Side-chain replacements in a minibinder against a CdiI immunity protein

The target is a CdiI family contact-dependent growth inhibition immunity protein from Flavobacteriales.

Target sequence: MIKSASIYKFNTGKIILHPKNRVKDSASYASGPYIIEQDLTYKEIAEKLLATLEHSIDDAPQPLDWKAIQKNHLTSMGVKTMKVLHDNSLYVSVFTKDGNYNIQPYINKGSKQGFHGTKDKIIIPTNSSIEELATALEDSFNKCS

Starting binder sequence: QELLSQEERDKLQSVLQKEIGDNKDVDFSAFVDLEGLTEKGMVRFVKDIAKHYDSDADKILELARKN

All structures and binding outcomes described here are computational predictions, and none has been measured.

The first variant combines D22H, D27E, R44K and H52L, and it scores below the starting design, which remains the current lead. Binder His52, in helix 2, hydrogen-bonds to the backbone of target Leu64 and rests against Asp65 and Trp66, whereas leucine only grazes this region. The binder also loses the hydrogen bonds from its Asp27 to target His86 and from its Arg44 to target Lys24. Any of these losses could contribute.

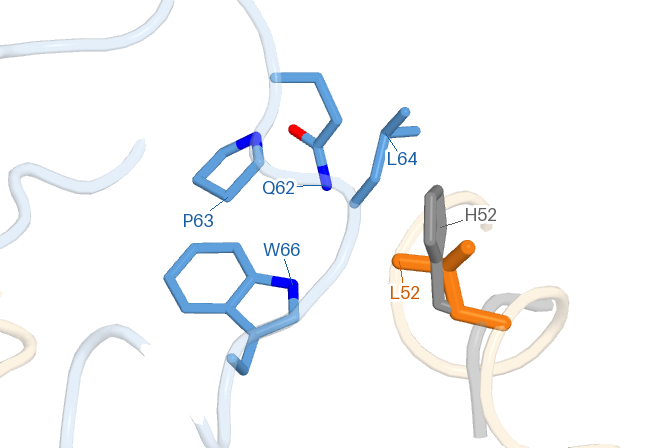
H52L beside target Gln62, Pro63, Leu64 and Trp66, with the old binder overlaid on the new pose, the old side chain gray, the new one orange and target residues blue. Dashes in these pictures mark polar contacts in a single prediction; the discussion ignores those that don't recur across predictions.

Pairing D33L with F45Y gives a variant that scores far below the current lead. In the binder's loop, Asp33 forms a salt bridge with target Lys20, a hydrogen bond with Ser93 and a backbone pairing with Ser28, and leucine keeps none of them. Binder Tyr45 preserves the packing on target Ala27 and Trp66, so the missing aspartate is the likelier cause.

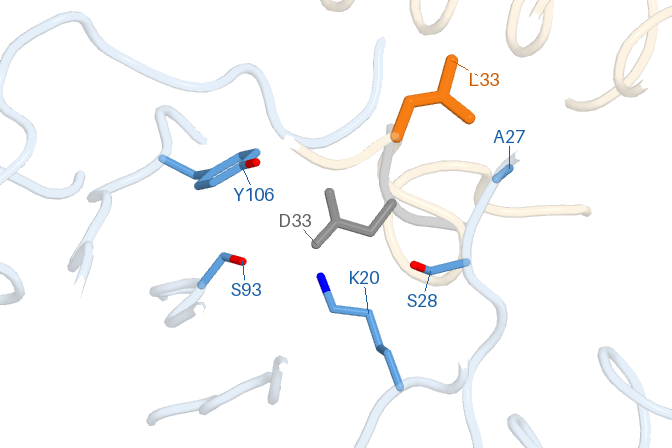
D33L among target Lys20, Ala27, Ser28, Ser93 and Tyr106.

The single replacement F31Y scores below the current lead. Like phenylalanine, tyrosine lies against target Ile69, Gln70 and His73 and pairs its backbone with target Ala30, and it adds a hydrogen bond to Gln70. The contacts alone do not explain the decline, although partly burying a hydroxyl may cost more than that bond returns.

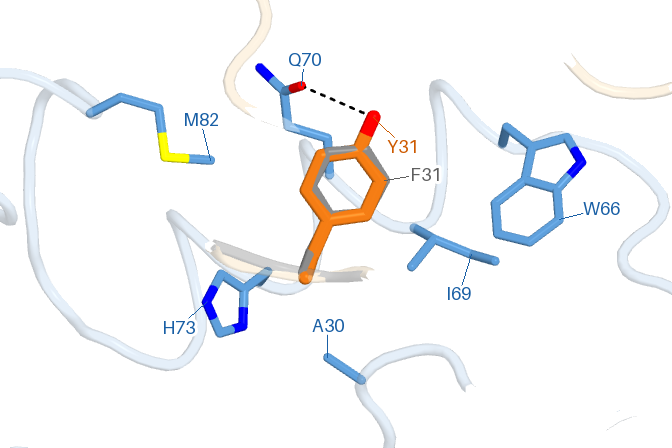
F31Y with target Ala30, Ile69, Gln70 and His73.

With L3K, D22T, L37I and F45Y, the binder scores about level with the current lead, and the replacements are not kept. Binder Lys3 gives up packing on target Ile2 and Lys97 and brings a like charge near the latter. Binder Ile37 loses target Ala27, which binder Leu34 picks up. Tyr45 appears tolerated in this binder, supporting the inference that D33L caused the earlier fall.

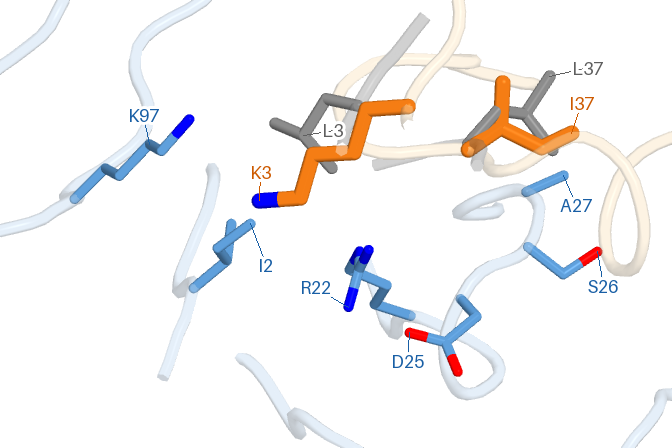
L37I and L3K with target Ile2, Ser26, Ala27 and Lys97.

A variant carrying V26Y and A30D scores far below the current lead. Binder Tyr26 meets target Gln70 as valine did. Binder Asp30 gains a hydrogen bond to target His86, but sits against the nonpolar Met82, Leu85 and Phe115. Stripping water from a carboxylate in such surroundings is a plausible penalty, though the tyrosine's effect cannot be separated.

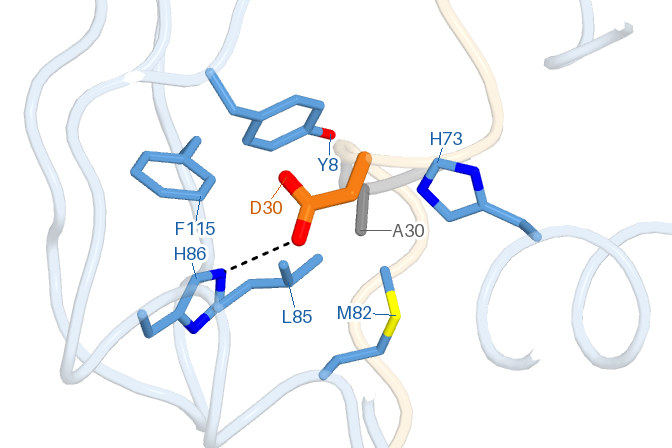
A30D among target Tyr8, His73, Met82, Leu85, His86 and Phe115.

On its own, A30S scores above the current lead and is carried forward. Binder Ser30 retains the backbone hydrogen bonds to target Tyr8 and His73 and gives up alanine's packing on Met82. No new contact accounts for the gain. A small, uncharged polar group may simply suit a site bordered by both polar and nonpolar side chains.

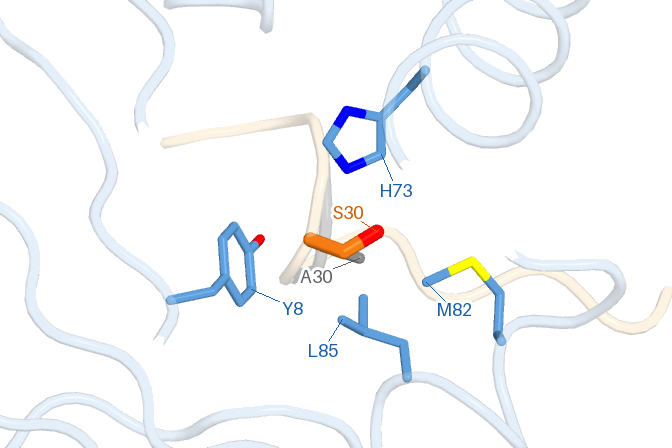
A30S near target Tyr8, His73, Met82 and Leu85.

Introducing T38H leaves the binder scoring on a par with the current lead, so threonine stays. Histidine loses a side-chain hydrogen bond to the backbone of target Asp25 but keeps the packing and main-chain pairing with that residue. This suggests that the binder relies mostly on its backbone here.

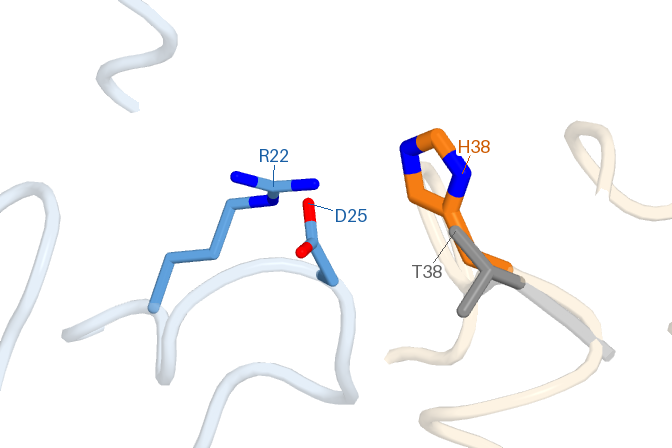
T38H beside target Arg22 and Asp25.

Together, S30A, F31S, L37I and H52S score far below the current lead. Binder Ser31 hydrogen-bonds to target Gln70 but no longer covers Ile69. Binder Ser52 holds target Trp66 while losing Leu64, Asp65 and Lys67. Both replacements remove bulk from around the same target helix, which probably adds to the cost of undoing the favorable A30S.

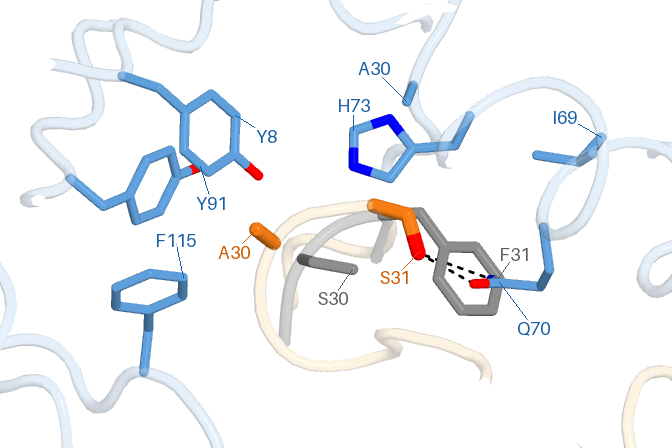
F31S and S30A with target Tyr8, Ala30, Ile69, Gln70, His73 and Phe115.

The variant with V32A and H52R scores below the current lead. Binder Arg52 forms a salt bridge with target Asp65 but lets go of Leu64 and Trp66. Binder Ala32 still touches that tryptophan, with a smaller side chain, and binder Asp48 loses its hydrogen bond to it. The new charge pair apparently cannot offset a looser fit around target Trp66.

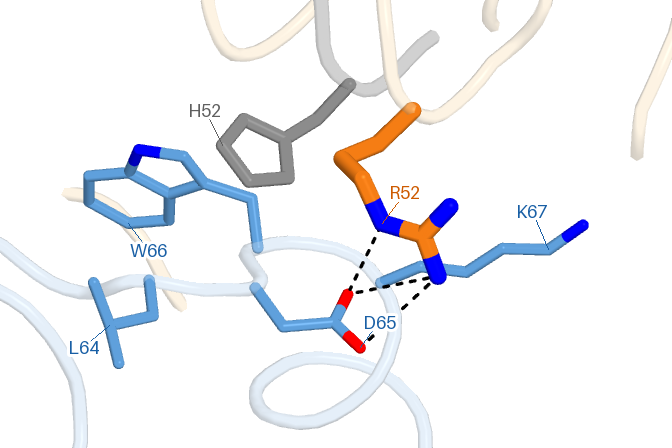
H52R alongside target Leu64, Asp65, Trp66 and Lys67.

Combining Q17Y and G36F yields a variant that scores above the current lead and takes its place. Binder Tyr17, in helix 1, trades a hydrogen bond to target Lys112 for packing that extends from Lys112 to Gly114. Binder Gly36 offered only a backbone hydrogen bond to target Arg22, whereas phenylalanine lies against Ile2, Arg22 and Phe95. Either ring could help by burying more surface.

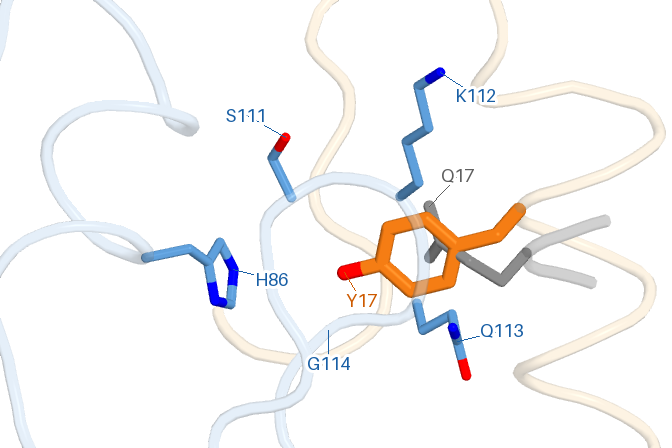
Q17Y next to target Ser111, Lys112, Gln113 and Gly114.

With F31W and L37V, the design scores about the same as the current lead, and neither is adopted. Binder Trp31 keeps the contacts of phenylalanine and also reaches target Trp66, while binder Val37 still meets target Ser26 and Ala27. Both positions seem to accept hydrophobic side chains of different sizes.

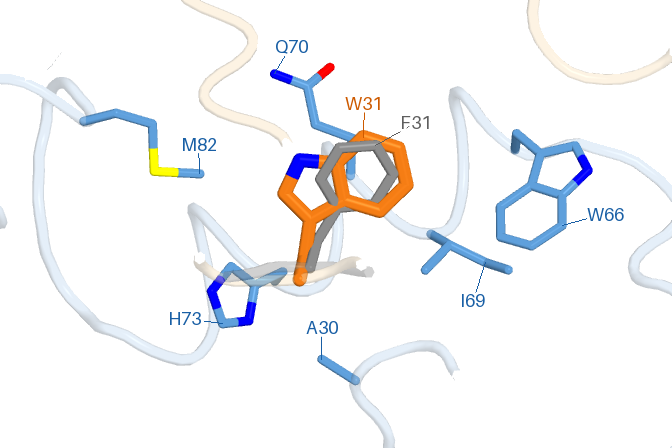
F31W with target Ala30, Trp66, Ile69, Gln70 and His73.

The pair D27E and L34D scores far below the current lead. Binder Glu27 retains target Met82 and His86 and adds Gln70 and His73, while binder Asp34 settles against target Ser28, where leucine had only brushed Ala27. Meanwhile, the backbone pairing of binder Phe31 with target Ala30 disappears. The longer side chain, or the extra charge between binder Asp33 and Glu35, may pull the loop out of position.

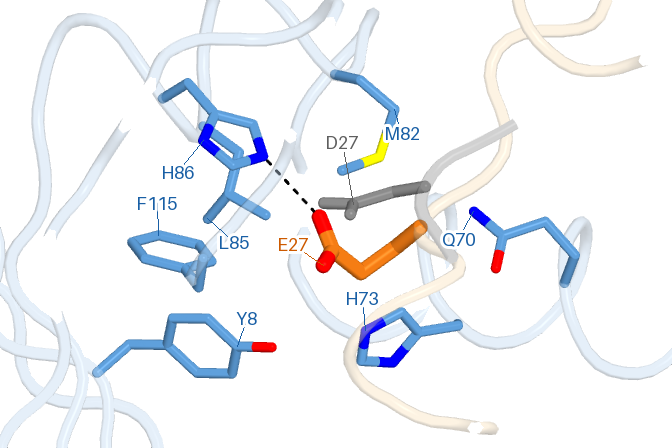
D27E among target Gln70, His73, Met82 and His86.

When D27Y accompanies D48S, the variant scores below the current lead. Binder Tyr27 touches target Met82 and Ser111 but lacks aspartate's hydrogen bond to His86, and nearby binder Asp25 disengages from target Thr81 and Met82. Because binder Ser48 keeps a hydrogen bond to target Gln62 and adds one to Trp66, D27Y is the more likely liability.

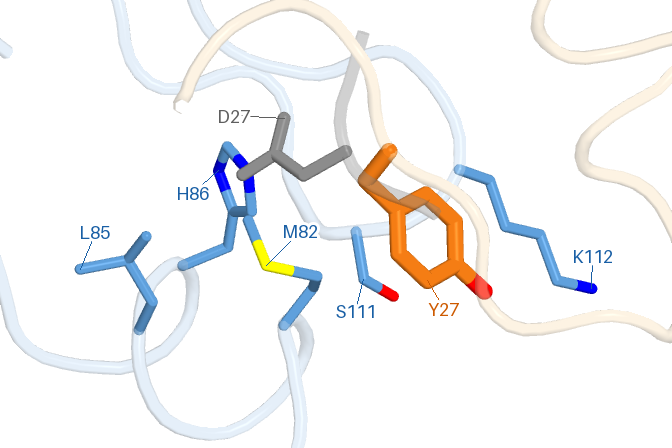
D27Y near target Met82, Leu85, His86 and Ser111.

A design bearing D10E and S30D scores below the current lead. Binder Glu10 hydrogen-bonds to target His116, which aspartate scarcely reached. Binder Asp30 bonds to and packs against target Tyr8 and His73, where serine bonded only to His73. These added contacts do not explain the result, but, as with A30D, enclosing a charge at this position may be costly.

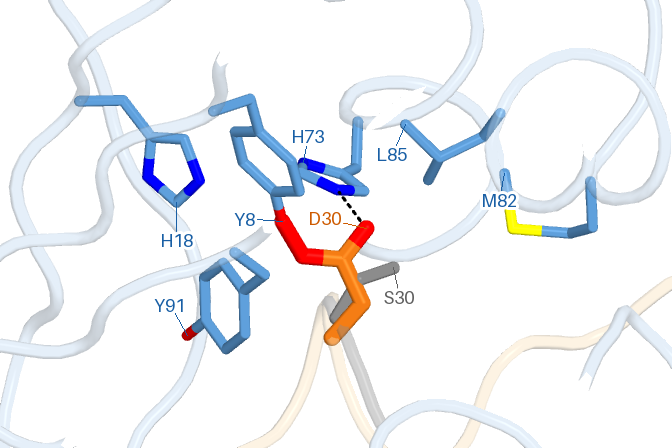
S30D among target Tyr8, His18, His73, Met82, Leu85 and Tyr91.

The combination of Y17Q, D25G, F31L and H52N scores above the current lead and succeeds it. Binder Leu31 preserves the contacts of phenylalanine, and binder Asn52 packs against target Trp66 and bonds to its backbone, in place of histidine's bond to Leu64. Binder Gln17 makes little contact, and binder Gly25 releases target Thr81 and Met82. Glycine may let the loop settle, since binder Val26 regains target Gln70 and binder Asp33 regains target Ser93, but no single replacement can be credited.

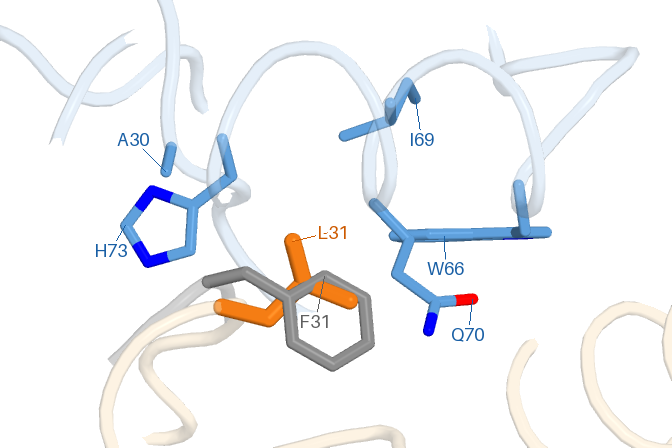
F31L with target Ala30, Trp66, Ile69, Gln70 and His73.

Adding V32I and K40E produces a variant that scores roughly even with the current lead, which is retained. Binder Ile32 rests on target Trp66 as valine does, and binder position 40, in helix 2, makes no lasting target contact with either charge.

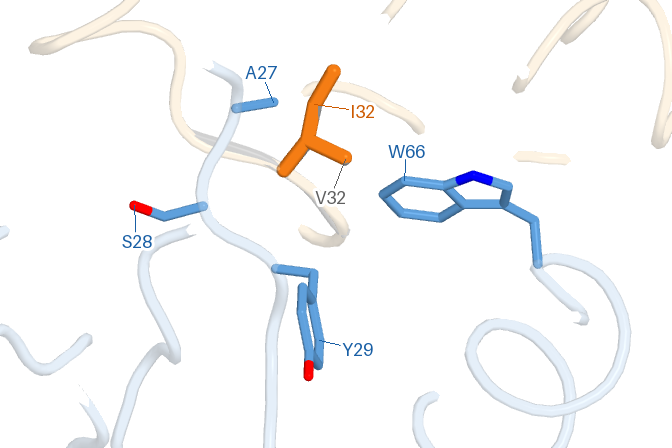
V32I beside target Ala27, Ser28, Tyr29 and Trp66.

The best design overall carries D25G, A30S, F31L, G36F and H52N. It scores far above the starting design, and its interface is predicted with confidence.

Final binder sequence: QELLSQEERDKLQSVLQKEIGDNKGVDFSSLVDLEFLTEKGMVRFVKDIAKNYDSDADKILELARKN

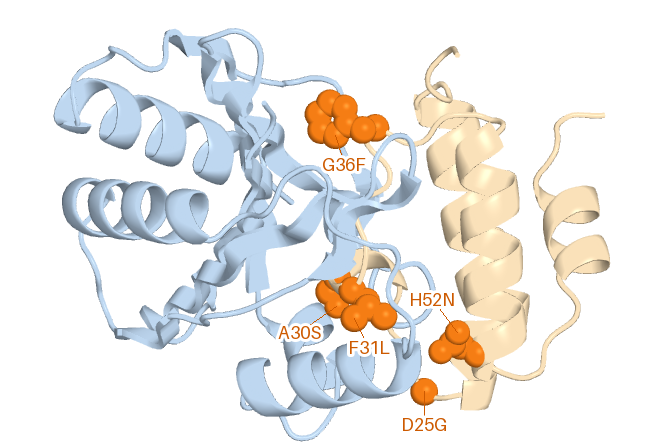
The final complex, with the target pale blue, the binder pale orange and side chains that differ from the start as orange spheres.

The predictions favor a binder whose loop pairs backbone to backbone with the target, joining binder positions 31, 33 and 38 to target Ala30, Ser28 and Asp25. Along this loop they favor aspartate at 27 for target His86, serine at 30 beside target His73, and aspartate at 33 for target Lys20 and Ser93. Binder position 31 suits a hydrophobic side chain, which need not be aromatic, and phenylalanine at 36 covers the patch around target Phe95. Target Trp66 is enclosed by binder Val32, Phe45, Ile49, Asn52 and Tyr53, with a hydrogen bond from Asp48. Among the retained replacements, only A30S is shown to help by itself.

The predictions disfavor tyrosine at binder position 31. On the less direct evidence of combined replacements, they also argue against serine at 31, aspartate at 30 or 34, larger residues at 27, leucine at 33, and changes that loosen the fit around target Trp66.